Designing a minibinder for a carboxypeptidase regulatory-like domain

The surface this binder covers is a stretch of helices rich in methionine, bordered by loops, strands and several charged side chains. It belongs to a carboxypeptidase regulatory-like domain-containing protein from an Armatimonadota bacterium.

Target sequence: MKLAIANGTIEGRVGLLTKDGLIPCSNARVFLLLRPVDVDSVKRKVVEKYGILSPHMAHMYLDMVISSPETQHKLSYARTRTDDEGNFVFKNLPPDRWFYVTAQALTEQVMVSWQVGVYLYQGERVQIVLTNTNAALPIYQPPNVQLQEKGR

Starting binder, 70 residues: LFFFLRNGVSEKELIMFETFFELKEAVNPDDISRKTSRAIRRIESLPEDQKRRALAFLDDVVESVRNEMQ

Backbone model:
């Protein structure tokens, strides 16, 4: 019986920052991985497989790689979904190691994938916020006003 | 159509992006089949070299969505 190890918690929120504030990403899948997906390889593979490299395609491919049975079977430690306010929590995590928090937001106008590394100390409660400022890949997010055709 | 995507992407990329979004909204295997058929018809209008890559993308998205439904 090992009673000296204090498990930790990783919690956070998923949202998209706009000029009018943070829009929470509800019911988004969040995966906690033990090893990261190689994001640089994702960019190369998008060109090899599909012949284009755009921020949107790279995010879509990263989403498919993270969600794949191979990645989930080999790398996933836990999974959950965000609530109506975009919040998530992973409790009772073994400490003194890296975890990689992954998520994706899918809207009519935006696809963003996240992979954020967190080193968890014993008894620690880590809070993170996943927004368009810390996505796994560069994104293009025009202002909401600029998303509309002028004069309409 | 997504306004900002129309301003920054080719016809192939637009078809692929819209296909991804439509399939991610699928609710059951029959819905996947219907959305896949629609995507195939759109892809068939592309030049042959673009068609092959778009079909590869469609296959990957369908597989990803099916795996998520388990």
């Amino acid at each position: 019986m090992k009673l000296a190890i204090a498990n930790g918690t990783i919690e956070g929120r998923v949202g998209l920052l706009t000029k009018d504030g943070l829009i929470p990403c509800s019911n988004a899948r969040v995966f906690l991985l033990l090893r990261p997906v190689d994001v640089d390889s994702v960019k190369r593979k998008v060109v090899e497989k599909y012949g284009i490299l755009s921020p949107h395609m790279a995010h879509m491919y990263l989403d498919m790689v993270i969600s794949s049975p191979e990645t989930q079977h080999k790398l996933s430690y836990a999974r959950t979904r965000t609530d109506d306010e975009g919040n998530f929590v992973f409790k009772n995590l073994p400490p003194d190691r890296w975890f990689y928090v992954t998520a994706q937001a899918l809207t009519e106008q935006v696809m963003v994938s996240w992979q954020v590394g967190v080193y968890l100390y014993q008894g620690e409660r880590v809070q993170i916020v996943l927004t368009n400022t810390n996505a796994a890949l560069p994104i293009y997010q025009p202002p909401n006003v600029q998303l509309q055709e002028k004069g309409r | 159509l997504f306004f900002f995507l129309r301003n920054g992407v080719s016809e192939k990329e637009l078809i692929m992006f819209e296909t991804f979004f439509e399939l991610k909204e699928a609710v059951n295997p029959d819905d996947i089949s219907r959305k896949t058929s629609r995507a195939i018809r759109r892809i068939e209008s592309l030049p042959e070299d673009q068609k092959r890559r778009a079909l590869a993308f469609l296959d990957d998205v369908v597989e990803s969505v099916r795996n998520e439904m388990q």

All structures and effects of sequence changes here are computed predictions, not measurements. Each step makes one or more swaps in the template, the best design so far, and is compared with it.

What do asparagine in place of Phe20 and isoleucine in place of Ser64 do? On the binder's second helix, Phe20 rests against the target's Met60, Met64, Leu106 and Met111. Ser64, on the fourth, touches target Met64. Result: a large predicted loss, with no reliable binding position. Stripping a ring from this greasy patch is a plausible cause, though the swaps are not separated.

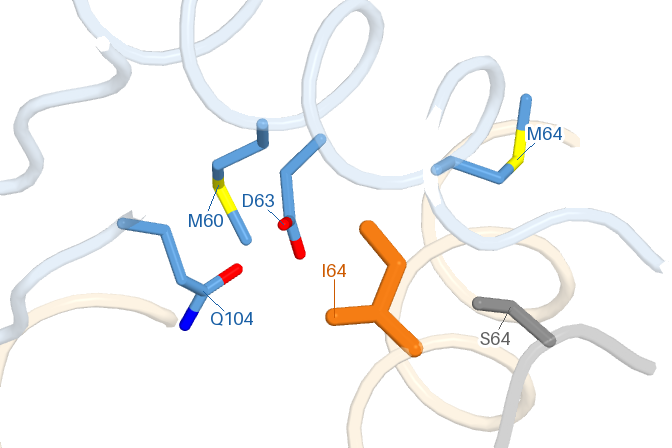
Isoleucine in place of Ser64 near target Met60, Asp63 and Met64, with the old side chain gray, the new one orange and target residues blue. The close-ups each come from a single predicted structure, whose polar contacts are dashed; the text follows the consensus of the predictions, so the two can differ.

What about tyrosine in place of both Phe17 and Phe57? Phe17 touches target His56 and Met60, while Phe57 lies against target Tyr50, Met57, Met60 and Met64. Result: the design ranks worse. Tyr17 adds a hydrogen bond to the backbone of target Glu108, but Tyr57 loses target Met60. Either hydroxyl may be awkward among these nonpolar neighbors.

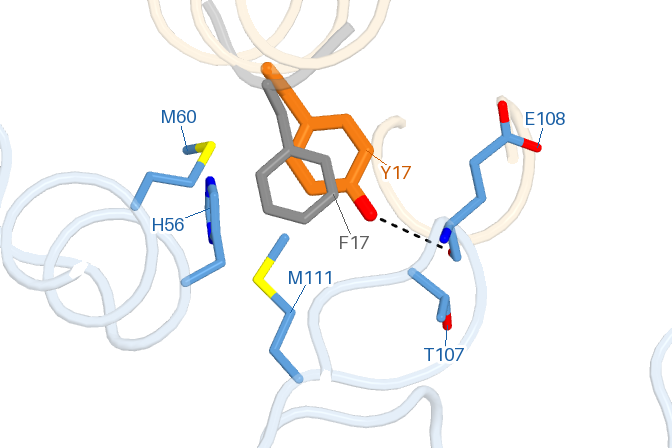
Tyrosine in place of Phe17, with target His56, Met60, Glu108 and Met111.

How do glutamate in place of Arg6 and leucine in place of Phe57 fare? Arg6, on the first helix, has no consistent partner, whereas Phe57 meets the target's methionines. Result: the pair ranks far worse and cannot be placed with confidence. Leucine may underfill the site, but the charge reversal could also matter.

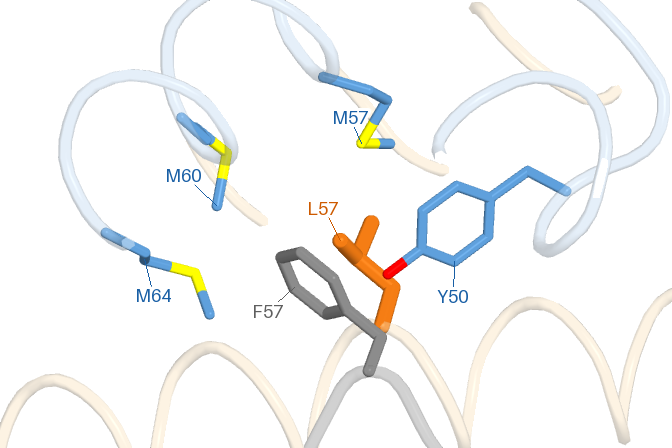
Leucine in place of Phe57, with target Tyr50, Met57, Met60 and Met64.

Does tyrosine in place of Phe3 matter? This first-helix ring only grazes target Gln148. Result: the ranking is about the same. Tyr3 finds no lasting partner, so its hydroxyl seems to have little to offer.

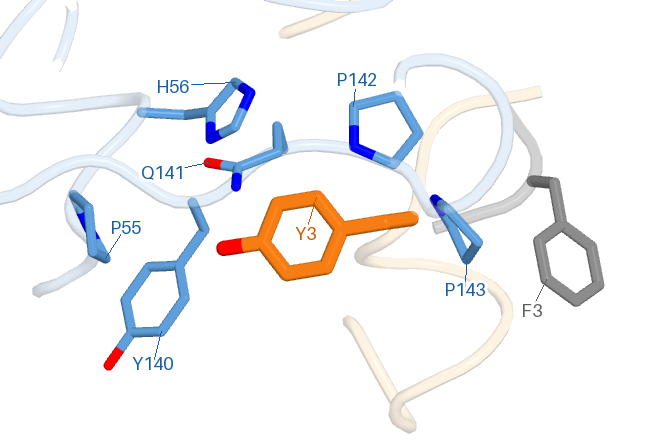
Tyrosine in place of Phe3 near target His56 and Pro142, with the old binder overlaid on the new pose.

What happens with asparagine in place of Ser64? The serine touches target Met64. Result: no appreciable predicted change. Asn64 keeps that contact and hydrogen bonds to target Ser67, a reminder that an extra bond need not improve a design.

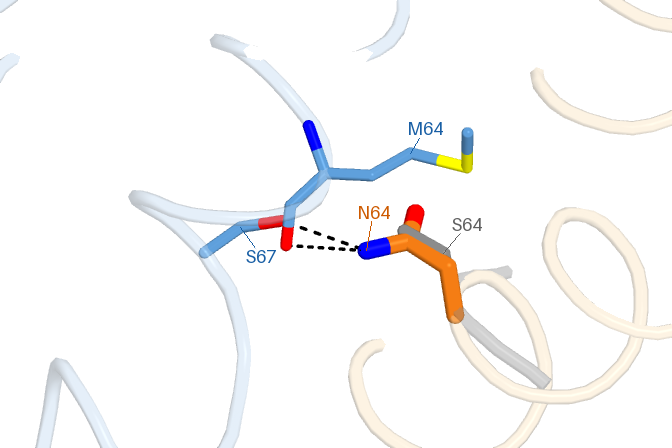
Asparagine in place of Ser64, with target Met64 and Ser67.

And lysine in place of Arg53? From the fourth helix, the arginine hydrogen bonds to the backbone of target Glu48 and leans on target Tyr50 and Gly51. Result: the two rank about level. Lysine keeps the packing without the bond, suggesting that the bond contributes little.

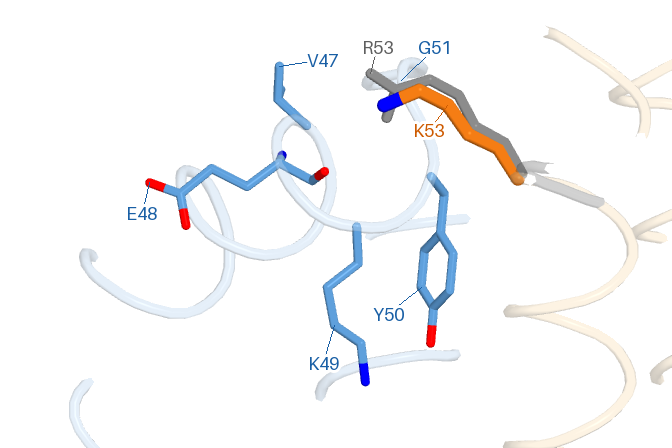
Lysine in place of Arg53, with target Glu48, Tyr50 and Gly51.

What comes of alanine in place of Phe21 with tyrosine in place of Phe57? Phe21, on the second helix, covers target Leu106, Thr107, Glu108 and Met111, and Phe57 sits by target Tyr50 and the methionines. Result: the predicted loss is large, and no dependable pose emerges. The earlier Tyr57 variant still docked, so suspicion falls on the gap left by alanine, though it is not tested alone.

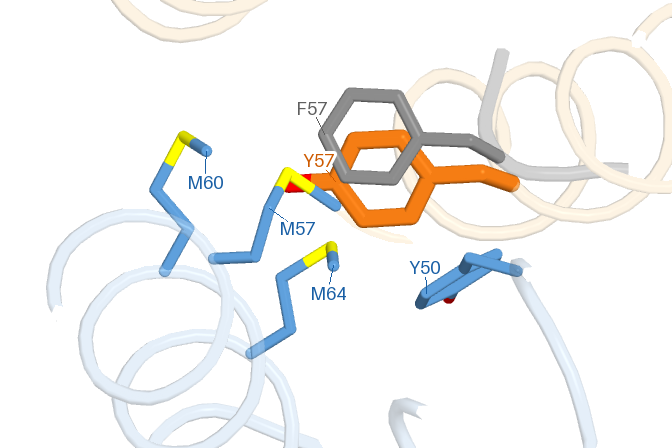
Tyrosine in place of Phe57 near target Tyr50, Met57, Met60 and Met64, with the variant overlaid on the earlier design's pose.

What if tyrosine in place of Phe3 comes with leucine in place of Phe4? Phe3 brushes target Gln148, and Phe4 touches target His56, Gln109 and Pro142. Result: the ranking hardly moves. Neither new residue holds a contact, so this end of the binder appears to carry little load.

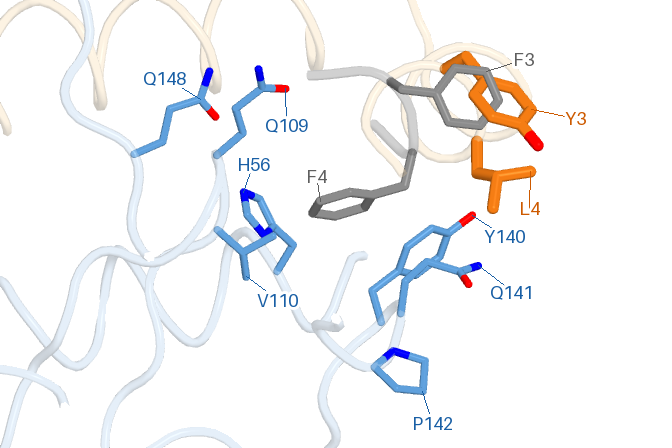
Leucine in place of Phe4 and tyrosine in place of Phe3, with target His56, Gln109, Pro142 and Gln148.

How about valine in place of Phe17 and leucine in place of Phe21? The first ring meets target His56 and Met60, the second target Leu106 through Glu108 and Met111. Result: a predicted gain, and both swaps enter the template. Val17 touches target Met60 and Met111, while Leu21 keeps all the old ring's partners. Smaller nonpolar groups may let the helix settle more comfortably, though neither swap can be credited alone.

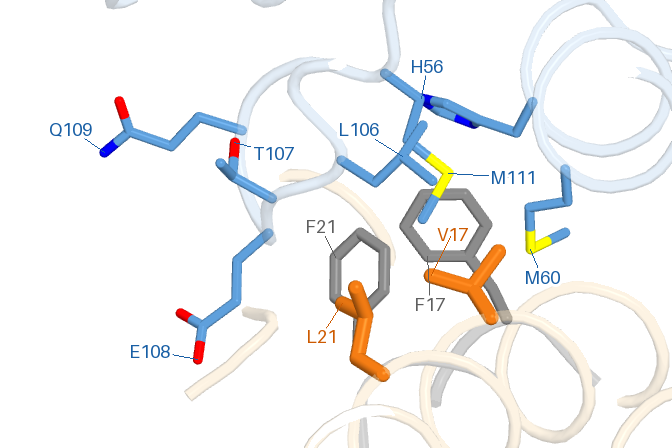
Leucine in place of Phe21 and valine in place of Phe17, with target Met60, Leu106, Glu108 and Met111.

What follows from valine in place of Asn67 and glutamine in place of Glu68? Near the binder's end, Asn67 touches target Pro69. Glu68 hydrogen bonds to target Ser67 and sits near the similarly charged target Asp63. Result: this version ranks worse. The Pro69 and Ser67 contacts survive and the charge repulsion goes, so the local contacts do not explain the loss.

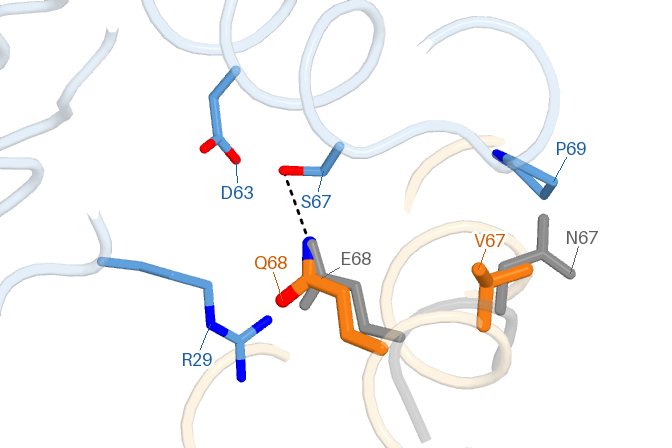
Glutamine in place of Glu68 and valine in place of Asn67, with target Asp63, Ser67 and Pro69.

What is the effect of aspartate in place of Phe57? The ring lies against target Tyr50, Met57, Met60 and Met64. Result: the swap is predicted to destabilize the complex greatly. Asp57 forms a salt bridge with target Lys49 and hydrogen bonds to target Tyr50 and Tyr61, but abandons the methionines. Polar bonds apparently cannot replace that nonpolar packing.

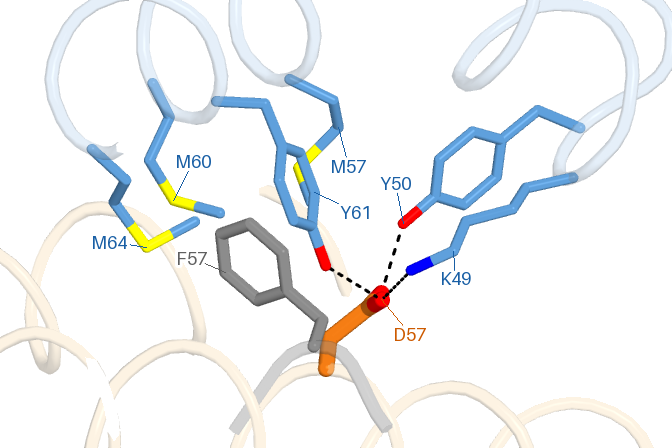
Aspartate in place of Phe57, with target Lys49, Tyr50, Met57 and Tyr61.

And tryptophan in place of Phe57, against the same target tyrosine and methionines? Result: a predicted loss. Trp57 retains all the partners, but the binder's Val17 loses target Met111. The larger ring may nudge the binder out of position, which would make size important here as well as greasiness.

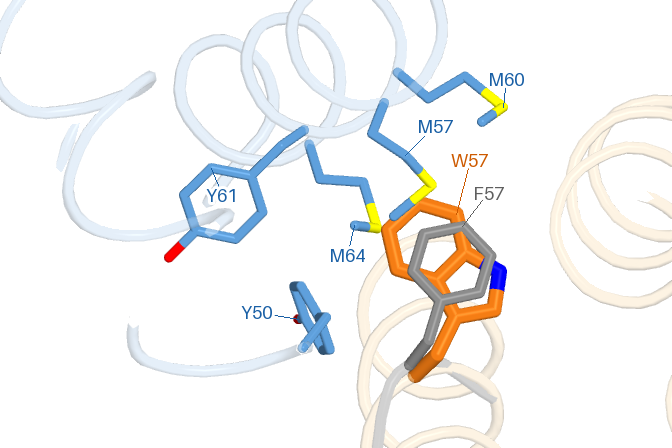
Tryptophan in place of Phe57, with target Tyr50, Met57, Met60 and Met64.

What does glutamine in place of Phe20 do? In this template the ring touches target Met60, Asp63, Met64 and Leu106. Result: the design ranks far worse, with no convincing docked arrangement. This lone swap echoes the asparagine pair, suggesting that a polar amide cannot cover this largely hydrophobic patch.

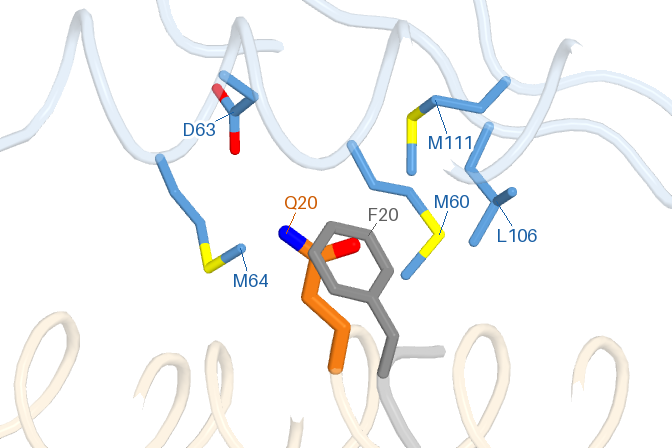
Glutamine in place of Phe20, with target Met60, Asp63, Met64 and Leu106.

How does proline in place of Glu11 fare? The glutamate sits at the start of the second helix, with no regular target contact. Result: it is predicted to stabilize the complex, and Pro11 joins the template. Proline makes no steady contact either, so the interface offers no explanation. It often suits a helix's first turn and may stiffen the binder there.

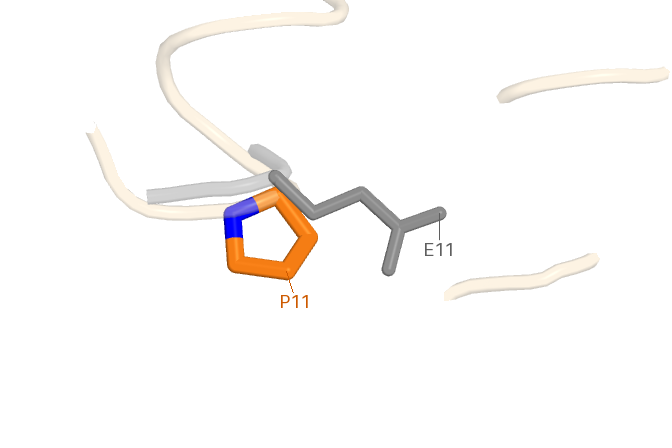
Proline in place of Glu11, with no target residue close enough to draw.

What about tryptophan in place of Phe3, which now has no consistent target partner? Result: the ranking is essentially unchanged. The bigger ring finds no partner either, probably because this position lies outside the interface.

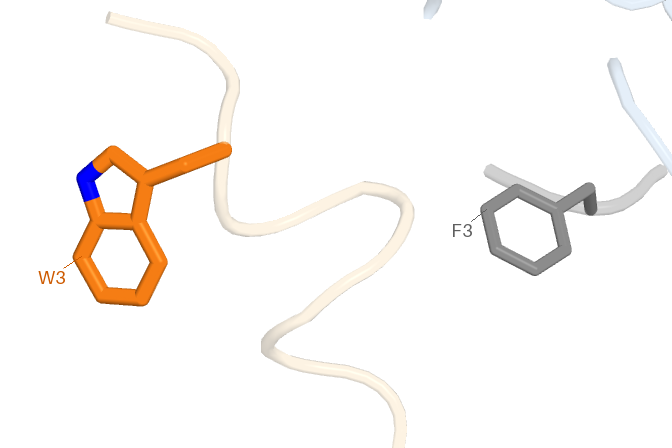
Tryptophan in place of Phe3, with the old binder overlaid on the new pose and no target residue close enough to draw.

What happens with glutamine in place of Asp60? This fourth-helix aspartate forms a salt bridge with target Lys49, hydrogen bonds to target Tyr50, and touches that ring and target Met64. Result: a large predicted loss. Gln60 keeps the hydrogen bond and the methionine contact but loses the salt bridge and tyrosine packing. The negative charge probably matters, though glutamine's extra length may contribute.

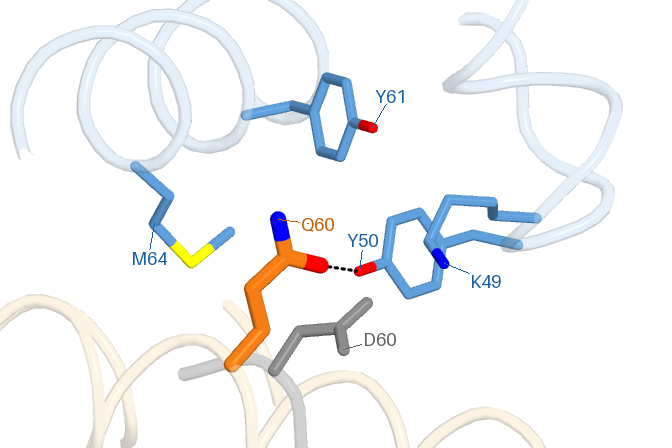
Glutamine in place of Asp60, with target Lys49, Tyr50 and Met64.

Does leucine in place of Phe4 matter on its own? The ring has no lasting target contact in this template. Result: it ranks much as before. Leu4 merely skims target Glu108, consistent with a peripheral first helix.

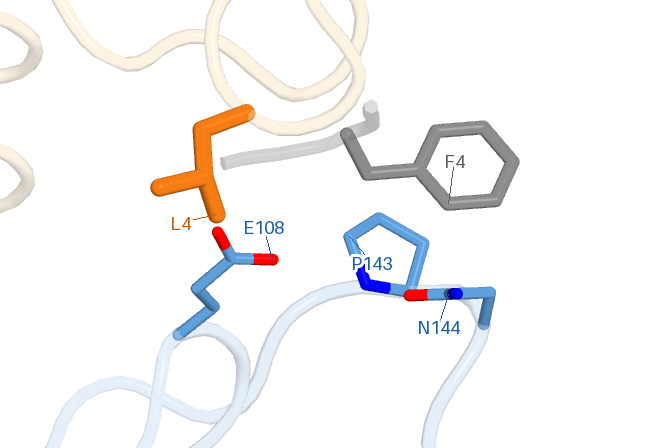
Leucine in place of Phe4, with target Glu108, Pro143 and Asn144.

How does lysine in place of Arg53 fare in this template? The arginine now hydrogen bonds to the backbones of target Glu48 and Lys49 and touches target Tyr50 and Gly51. Result: neither a clear predicted gain nor a loss. Lys53 keeps the Glu48 bond and Tyr50 contact, so either long, positive side chain seems adequate.

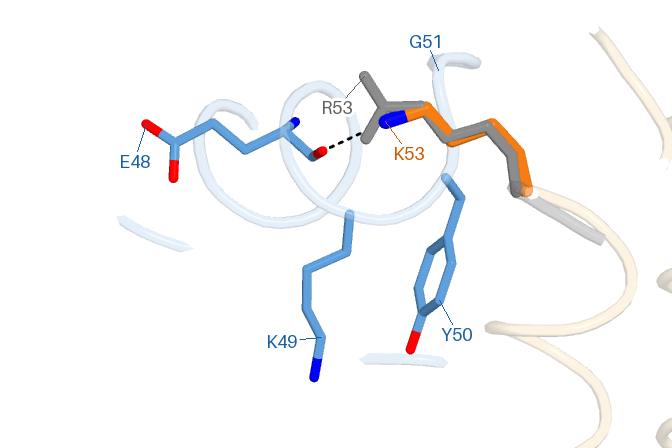
Lysine in place of Arg53, with target Glu48, Lys49, Tyr50 and Gly51.

The best design carries Pro11, Val17 and Leu21. It ranks far better than the start, and its interface is predicted with confidence.

Final binder: LFFFLRNGVSPKELIMVETFLELKEAVNPDDISRKTSRAIRRIESLPEDQKRRALAFLDDVVESVRNEMQ

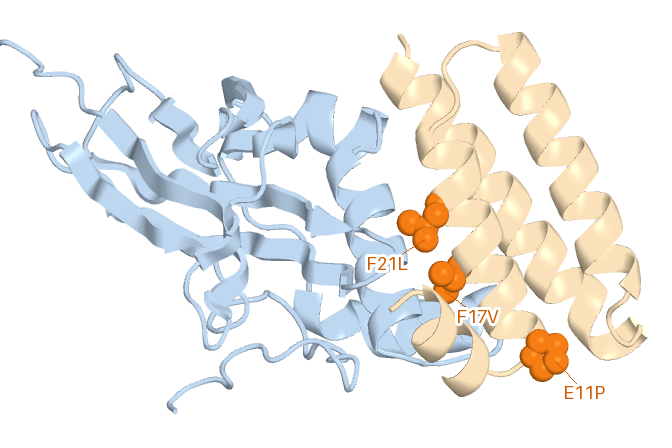
The final complex, with the target pale blue, the binder pale orange and side chains that differ from the start as orange spheres.

The predictions favor a nonpolar core presented by the binder's second and fourth helices. Phe20 covers target Met60, Met64 and Leu106, and Phe57 fits against target Tyr50 and the methionines. Beside them, the smaller Val17 and Leu21 are preferred as a pair over two rings. At the edge, Asp60 supplies a short, negative partner for target Lys49. Proline is favored at binder position 11, while positions 3, 4, 53 and 64 tolerate the modest swaps tried without disturbing the core.

The changes to avoid, by these predictions, are polar amides at binder position 20, aspartate or tryptophan at 57, and neutral glutamine at 60. Alanine at 21, leucine or tyrosine at 57, tyrosine at 17, isoleucine at 64, glutamate at 6 and the Val67 and Gln68 combination also call for caution, though they appear only in paired swaps.